Antibody substitutions against Cysteine-rich KTR

The target is Cysteine-rich KTR: MDIIPFENTWPYDKIGEDIYINECPYCGTRNILTAMKVKDLEWAKEEIKTYINMPCCHKRMHIVFADEDYLWTTEPLRRRERKA

The starting antibody Fv, with its heavy chain (HC) and light chain (LC) each numbered sequentially: VH: EVQLVQSGAEVKKPGASVKVSCKASGYTFTDYALHWVRQAPGQGLEWIGYIYPVNSLATYARKFQGRVTMTADTSTSTVYMELSSLRSEDTAVYYCARLVDLSDTTDDYWGQGTLVTVSS VL: DVQVTQSPSSLSASVGDRVTITCRSSQSLRNPSGLNLLSWYLHKPGKAPQLLIYEASNRASGVPDRFSGSGSGTDFTLTISSLQPEDFATYYCQQSVRNEDTFGQGTKVEIK

Co-folded model of the target and the binder:
């Protein structure tokens, strides 16, 4: 997997078998329990493309990879100035 | 009305490089990958790679790794594909395309194609 | 990497015939969300390729309903329920389950 821009990443927490997102990047809702399970995260770590339907707003977060700290996405999730 | 408009035909000698451009319009350029696909005479479609223009993140097919470089210029909404160390088997029509990925979009868009001819 | 292989390599058929084309993958194209990341394209000489089917079974915008896709995992089928004169073309399947896409070798459909 090539290096991905930081704006195309989003942090997650793994608690037991569940995957949490502290803040939805689309709507701002906090403390999101996603439908993703640890076994699904392991597939993402193997570069199998997937998505998370956000339970708060029903937006799809499209995931191309995951590392220990971040989900890697197809779209930028953070506002960031591109070079000047 | 998404449009992808490519640069014109090229004739090159073996060992040279070629750089093909693809200018995008009608959508937010930085939100989608642009792919490159080629078809040599009498052959099928062959995927070369893609680039995410937001920061020029690119992935190449293993066959082309080391010979292809993709870049993007967000100020002109243009992607470039450079293929080096050309061989006669690189003679093909080269397409840029915005492809469907995970239902993020439901339609594809293709450039008109650029014929690259490699002959001694 | 993931390889996809089409069958047959070519076929001849008459207008009105039902045509089926198969695509087999070396690995499952199913993702954790249950999607099968397999597309079908039509390609005519002198024109850019055109998407017909995405995610194994969804028709792209403007694609006639005589085109349908089915299958899951490693085995997929494109069906043209009643072949029309404009359906003369080469058809390709394409996988996108990982970050390196691959196309099948193509199936040429010739109208008798």
């Amino acid at each position: 997997m090539d290096i991905i821009p930081f704006e195309n990443t989003w942090p997650y927490d793994k608690i037991g078998e569940d995957i949490y997102i502290n803040e939805c990047p689309y709507c701002g809702t906090r403390n999101i329990l996603t439908a993703m399970k640890v076994k699904d995260l392991e597939w993402a770590k193997e570069e199998i493309k997937t998505y998370i339907n956000m339970p708060c707003c029903h937006k799809r977060m499209h995931i191309v990879f995951a590392d220990e700290d971040y989900l890697w996405t197809t779209e930028p999730l953070r506002r960031r100035e591109r070079k000047a | 009305e998404v449009q992808l408009v490519q640069s014109g035909a090229e004739v090159k000698k073996p060992g040279a490089s070629v750089k093909v451009s693809c200018k995008a319009s009608g959508y937010t350029f930085t939100d989608y990958a642009l792919h490159w696909v080629r078809q040599a005479p009498g052959q099928g479609l062959e995927w070369i790679g893609y680039i995410y223009p937001v920061n020029s993140l690119a992935t190449y097919a293993r066959k082309f790794q080391g010979r292809v470089t993709m870049t993007a210029d967000t100020s002109t909404s243009t992607v470039y594909m450079e293929l080096s160390s050309l061989r006669s088997e690189d003679t093909a029509v080269y397409y840029c395309a915005r492809l469907v990925d995970l239902s993020d979009t439901t339609d594809d868009y293709w450039g008109q194609g650029t014929l690259v001819t490699v002959s001694s | 990497d993931v390889q996809v292989t089409q069958s047959p390599s070519s076929l001849s058929a008459s207008v009105g015939d039902r045509v089926t084309i198969t695509c087999r993958s070396s690995q499952s194209l199913r993702n954790p969300s249950g999607l099968n990341l397999l597309s079908w394209y039509l390609h005519k000489p002198g024109k850019a390729p055109q998407l017909l089917i995405y995610e194994a079974s969804n028709r792209a915008s403007g694609v006639p309903d005589r085109f349908s896709g089915s299958g899951s995992g490693t085995d997929f089928t494109l069906t043209i329920s009643s072949l029309q004169p404009e359906d003369f073309a080469t058809y390709y399947c394409q996988q996108s389950v990982r970050n390196e896409d691959t196309f099948g070798q193509g199936t040429k459909v010739e109208i008798k």

All structures and outcomes here are computed predictions, and none has been tested by experiment.

Round 1. What does HC N55->F/L57->I do to the starting design, the first template?

Prediction: Modelled binding is reduced. In CDR-H2, HC N55 rests against target P5, and HC L57 against target I4 and P5. The variant has no reliable placement, so a poor fit of the added ring or the shifted branch is only a possibility. The template stays.

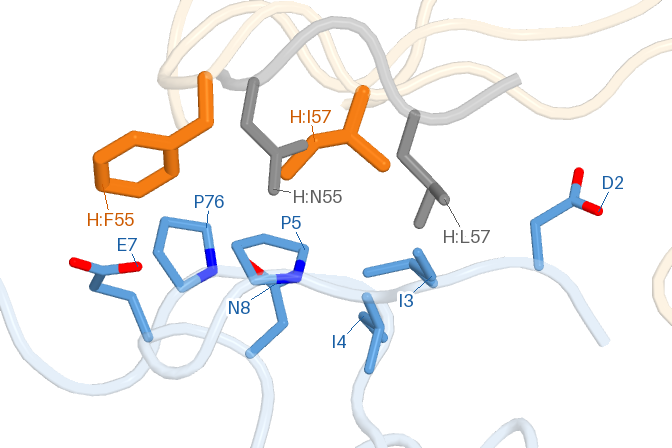
HC N55->F/L57->I near target I4 and P5, with old side chains gray, new ones orange and target residues blue. Here and below, any dashes link polar atoms that lie close in one sampled model; the text counts only contacts that most of the models share.

Round 2. How does LC L35->Y/S96->G fare?

Prediction: The pair is predicted to destabilize the complex and is dropped. LC L35 lies against target Y51, while LC S96 grazes target K49. Extra bulk or a looser loop could be responsible, but the new arrangement is too uncertain to tell.

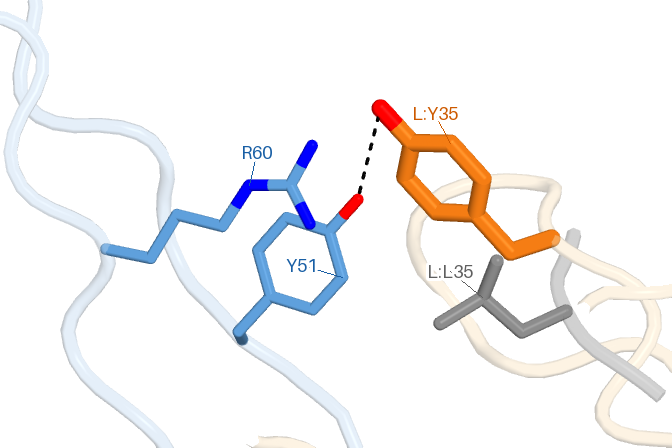
LC L35->Y with target Y51 and R60.

Round 3. What follows from HC V54->D/LC V97->T?

Prediction: Computed binding is reduced, and the template stands. HC V54 has no lasting target contact, and LC V97 forms a backbone hydrogen bond with target K49. Threonine could in principle keep that bond, and without a dependable model of the variant, the loss is unexplained.

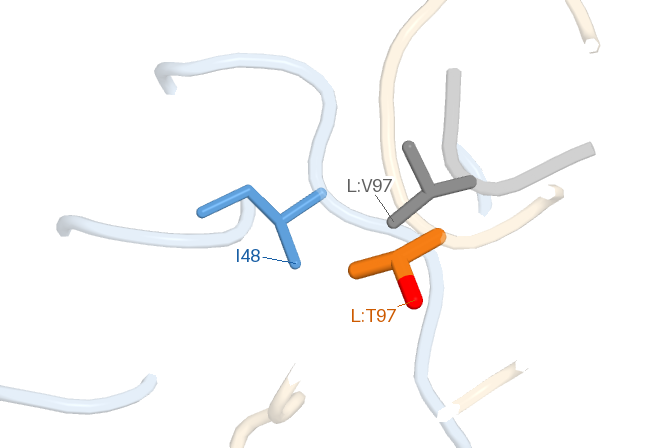
LC V97->T beside target I48.

Round 4. What is the effect of LC S33->N?

Prediction: Modelled binding is greatly improved. At this CDR-L1 position, both side chains hydrogen-bond to target T50 and the backbone of target Y51, and both lie against Y51. The differences appear elsewhere. HC D104 gains a hydrogen bond to target H62, LC V97 meets target I48, and the HC L102 backbone switches its bond from target H62 to R60. Packing is lost between HC N55 and target P5, and between HC L102 and target K49. The longer amide may let the antibody settle differently while keeping its polar contacts. This variant becomes the template.

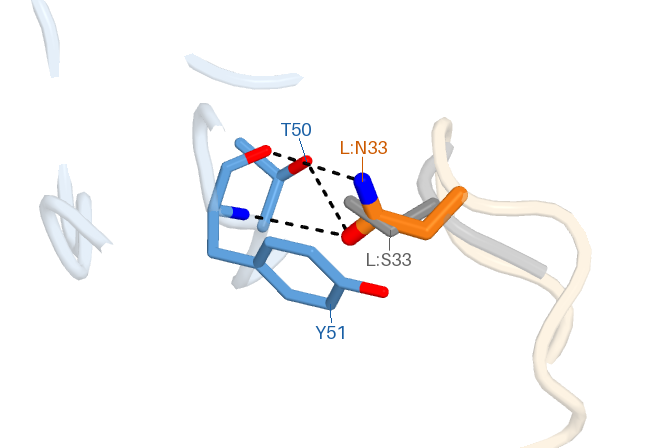
LC S33->N with target T50 and Y51.

Round 5. What happens next door with LC P32->Y?

Prediction: Tyrosine is predicted to destabilize the complex severely and is not kept. LC P32 nestles against target D40, W43 and T50, whereas the variant cannot be placed with confidence. Proline's compact ring probably fits this surface and shapes the loop in ways tyrosine cannot.

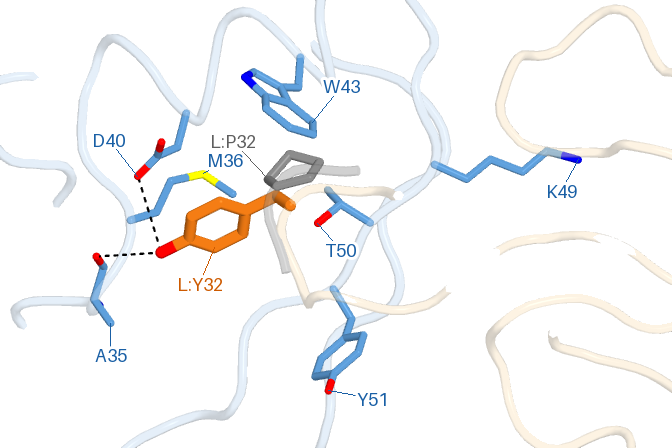
LC P32->Y among target D40, W43 and T50.

Round 6. How does the template respond to LC L37->E/S96->A?

Prediction: Expected binding is sharply reduced, so neither is retained. LC L37 brushes target K49, but glutamate makes no steady contact despite its complementary charge. LC A96 keeps serine's backbone bond to that lysine. LC N99 gains packing with target K49, while LC N31 loses its hydrogen bond to the K49 backbone. That loss may matter, though it cannot be assigned to either substitution.

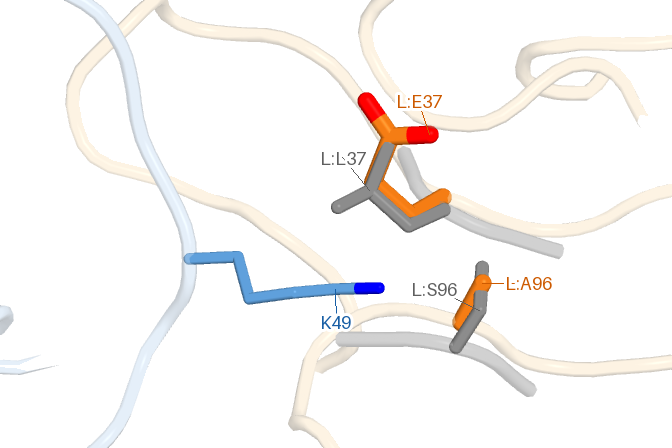
LC L37->E/S96->A around target K49.

Round 7. What does HC Y50->L do?

Prediction: Modelled binding is essentially unchanged. Neither side chain at this CDR-H2 position steadily touches the target, which probably explains the tolerance. The template keeps tyrosine.

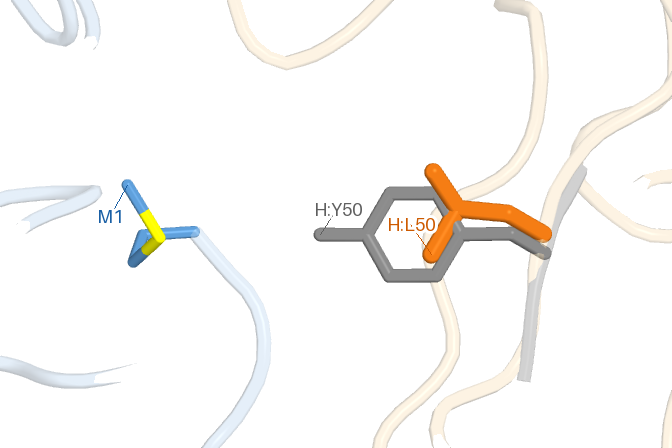
HC Y50->L with target M1.

Round 8. What comes of HC V54->D/S103->Q?

Prediction: Computed binding stays about the same, and the pair is not adopted. Aspartate at HC 54 lies against target P76 as valine does. In CDR-H3, HC S103 skims target R60, and glutamine merely skims R60 and H62, so neither substitution appears to add a firm contact.

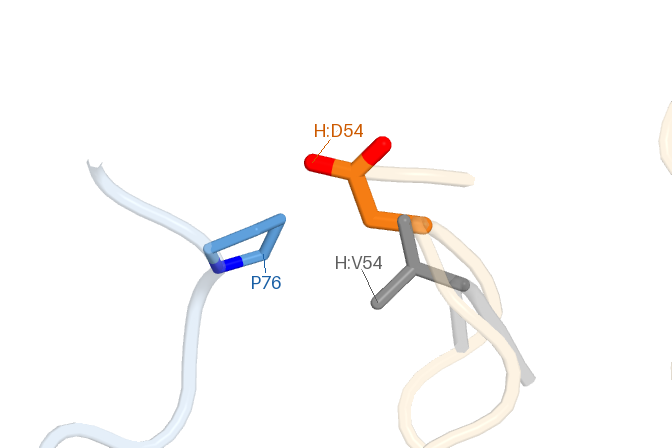
HC V54->D beside target P76.

Round 9. How does HC L102->Y/LC N31->I compare with the template?

Prediction: The pair is predicted to destabilize the complex greatly and is discarded. HC L102 sits against target T50, Y51 and H62, with its backbone bonded to target R60. LC N31 hydrogen-bonds to the target K49 backbone. No trustworthy arrangement emerges for the variant. Tyrosine may crowd the site, and isoleucine's side chain cannot hydrogen-bond, so either could contribute.

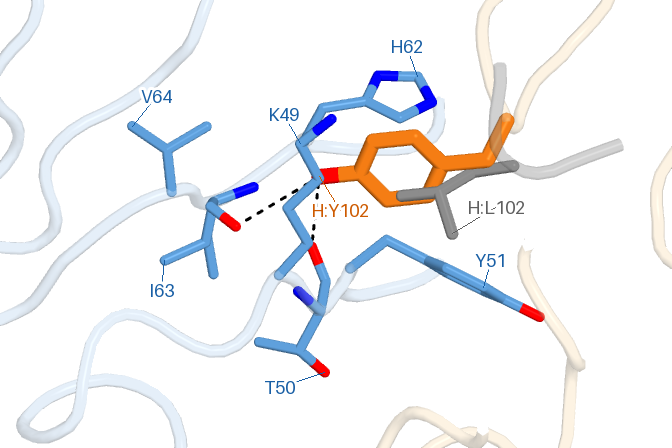
HC L102->Y near target T50, Y51 and H62.

Round 10. What about HC L102->N/LC N33->I?

Prediction: Modelled binding is heavily reduced, with no clear bound position, and the template holds. Asparagine puts a polar group where HC L102 provides nonpolar packing. Isoleucine removes the LC N33 amide that bonds to target T50 and Y51. Both plausibly hurt, but their effects are not separated.

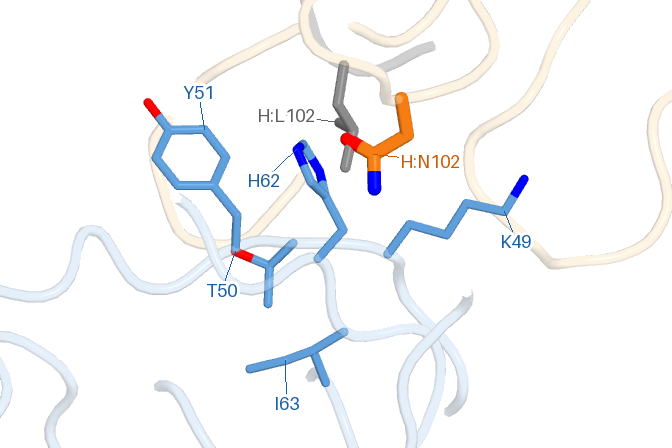
HC L102->N with target K49, T50, Y51 and H62.

Round 11. What results from LC V97->Q?

Prediction: Expected binding is reduced, so valine stays. Glutamine preserves both the packing against target I48 and the backbone bond with target K49. Nearby in CDR-L3, however, LC N99 loses contact with target V64, suggesting an indirect cost through the loop.

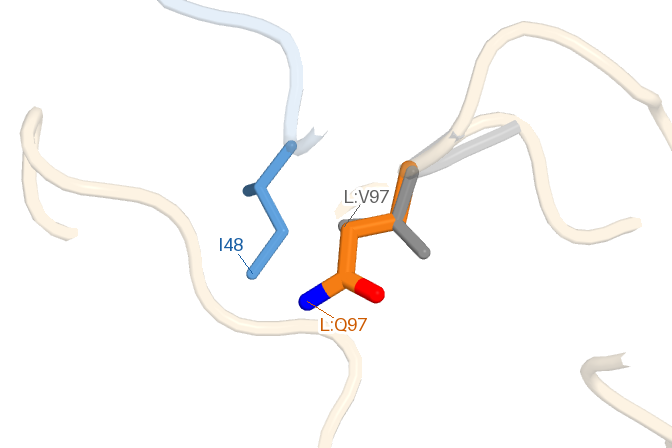
LC V97->Q beside target I48.

Round 12. How does HC V54->D/A58->I fare?

Prediction: The pair is predicted to stabilize the complex. HC A58 has no stable contact, whereas HC I58 hydrogen-bonds to target I3, backbone to backbone. Isoleucine's branching may favor the extended shape this pairing needs. HC D54 keeps valine's contact with target P76. In addition, HC N55 meets target P76, HC L57 meets target T74, and HC D101 forms a salt bridge with target K49, although HC D104 loses packing against target H62. Round 8 hints that isoleucine matters more, but neither substitution is tested alone. Both enter the template.

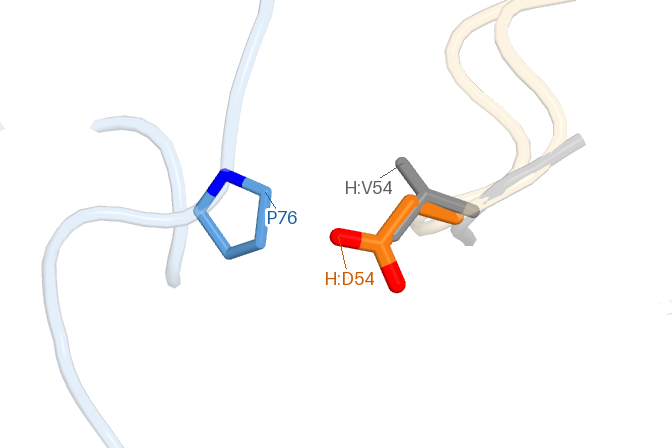
HC V54->D with target P76.

Round 13. What is the effect of LC N33->Y?

Prediction: Computed binding is greatly reduced, and asparagine remains. The variant's position on the target is unresolved. A large ring probably cannot reproduce the hydrogen bonds to target T50 and the Y51 backbone that both serine and asparagine make.

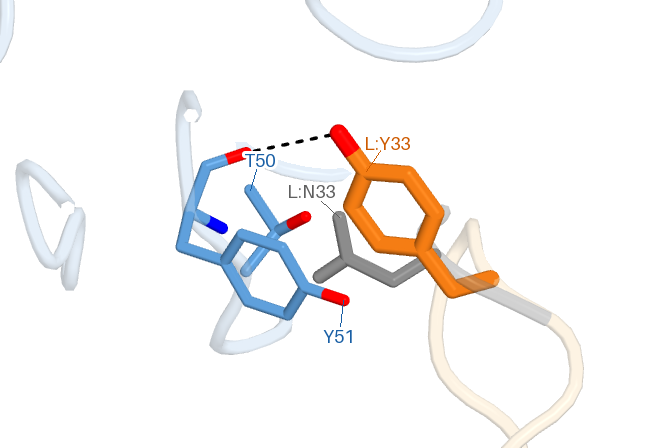
LC N33->Y near target T50 and Y51.

Round 14. What happens with HC N55->Y/L57->F?

Prediction: These substitutions are predicted to destabilize the complex and are set aside. HC N55 contacts target P5, N8 and P76 and hydrogen-bonds to N8 and the T74 backbone, while tyrosine only grazes P5. Phenylalanine at HC 57 keeps target I4 but trades T74 for V64. HC S56 picks up a bond to the target T74 backbone, yet HC D54 leaves target P76 and LC D101 loses a salt bridge with target K49. Together the rings may be too bulky here.

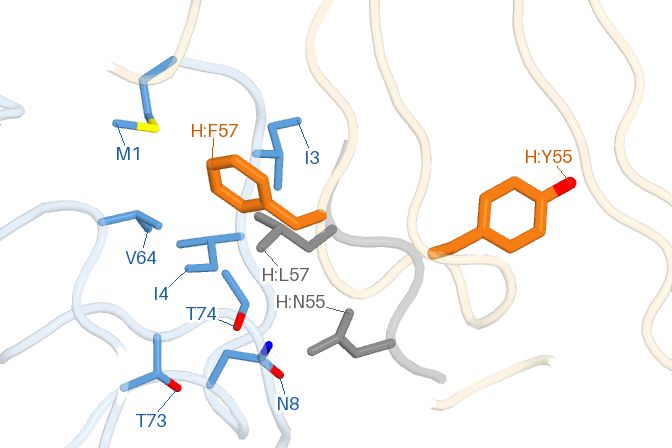
HC N55->Y/L57->F among target I4, N8, V64 and T74.

Round 15. What follows from HC N55->S/S103->G?

Prediction: Modelled binding is improved. HC S55 retains the hydrogen bond to target N8 and the contact with P76, giving up those with P5 and T74. HC S103 only brushes target R60 and H62, but glycine bonds to R60 through its backbone, perhaps helped by its flexibility. HC I58 adds a backbone bond with target D2 and packing against I3, while HC D101 loses its salt bridge with target K49. The pair shares the credit and joins the template.

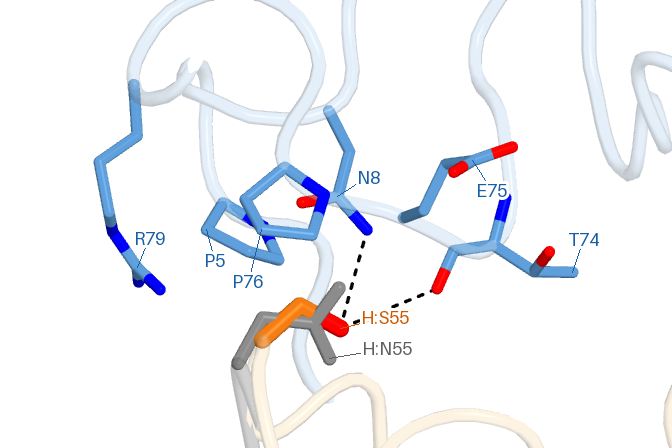
HC N55->S near target P5, N8, T74 and P76.

Round 16. What does LC S96->D do?

Prediction: Expected binding is about unchanged, so serine stays. Aspartate keeps the backbone bond to target K49 and adds a salt bridge to it, while packing is lost between HC I58 and target I3 and between HC Y60 and target D2. These losses, or the cost of stripping water from the charges, may cancel the gain.

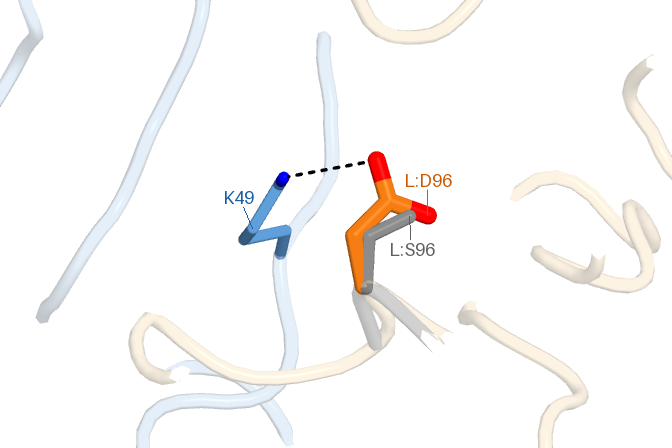
LC S96->D beside target K49.

Round 17. How does HC D104->E compare?

Prediction: Computed binding is much the same. Both acids form a salt bridge with target R60, and the longer glutamate lies against target H62 instead of hydrogen-bonding to it. Exact length seems to matter little here, and the template keeps aspartate.

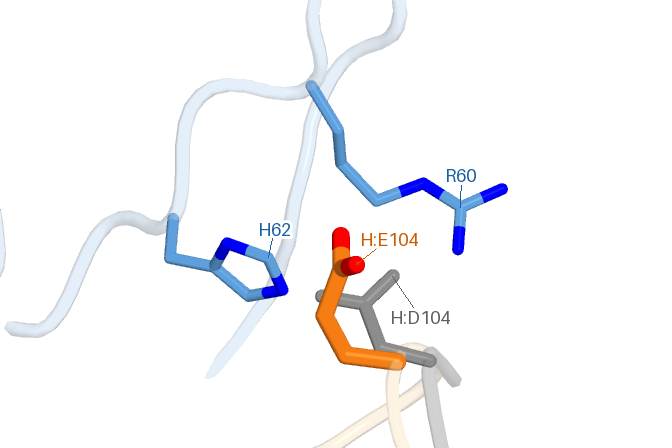
HC D104->E with target R60 and H62.

Round 18. What comes of HC I58->K/LC R98->Y?

Prediction: Modelled binding is reduced, and neither is kept. Lysine at HC 58 loses the backbone pairing with target D2 and I3 and scarcely reaches D2. HC T59 gains contacts with target D2, but HC Y60 loses its packing there, and HC L57 and LC N99 lose theirs with target M1. Tyrosine at LC 98 stays against target I48, exchanging arginine's bond to the E46 backbone for a backbone bond to K49. A looser hold on the target's N-terminus is a plausible cause, though either substitution may contribute.

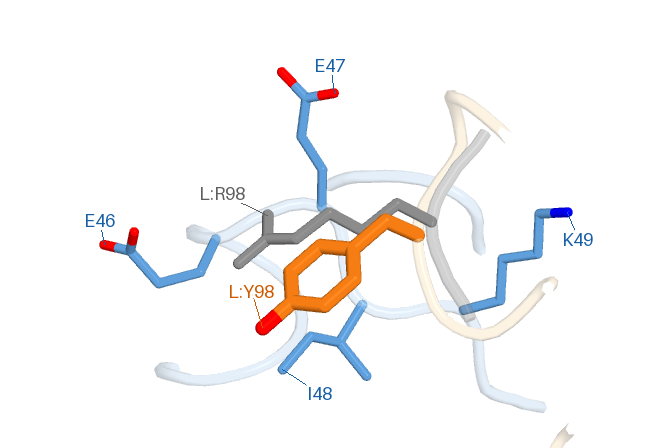
LC R98->Y near target E46, I48 and K49.

The best design overall carries HC V54->D/N55->S/A58->I/S103->G and LC S33->N, and its predicted binding is greatly improved over the start: VH: EVQLVQSGAEVKKPGASVKVSCKASGYTFTDYALHWVRQAPGQGLEWIGYIYPDSSLITYARKFQGRVTMTADTSTSTVYMELSSLRSEDTAVYYCARLVDLGDTTDDYWGQGTLVTVSS VL: DVQVTQSPSSLSASVGDRVTITCRSSQSLRNPNGLNLLSWYLHKPGKAPQLLIYEASNRASGVPDRFSGSGSGTDFTLTISSLQPEDFATYYCQQSVRNEDTFGQGTKVEIK

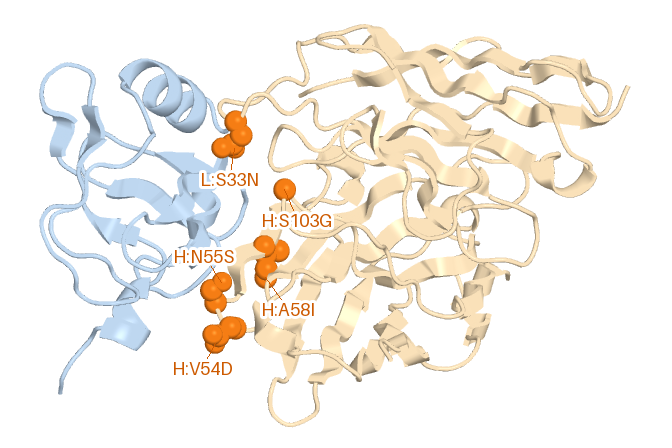
The final complex, with the target pale blue, the binder pale orange and side chains that differ from the start as orange spheres.

The predictions favor a binder that meets target K49, T50 and Y51 with close packing and hydrogen bonds to the backbone. The clearest preferences are asparagine at LC 33 and compact proline at LC 32, beside target W43. The LC N31 amide, the backbones of LC S96 and V97, and nonpolar HC L102 complete this patch, with LC R98 reaching target E46 and I48. Target R60 and H62 suit either acid at HC 104.

With less certainty, since the substitutions come in pairs, the predictions also favor glycine at HC 103, a small polar residue at HC 55 for target N8, leucine at HC 57, and isoleucine at HC 58 along target D2 and I3. Aspartate at HC 54 lies against target P76 and forms a salt bridge with R79 in the final model.

The predictions argue against tyrosine at LC 32 or 33 and glutamine at LC 97, and more tentatively against aromatic rings at HC 55 or replacing HC L102. An added salt bridge to target K49 does not by itself ensure better predicted binding.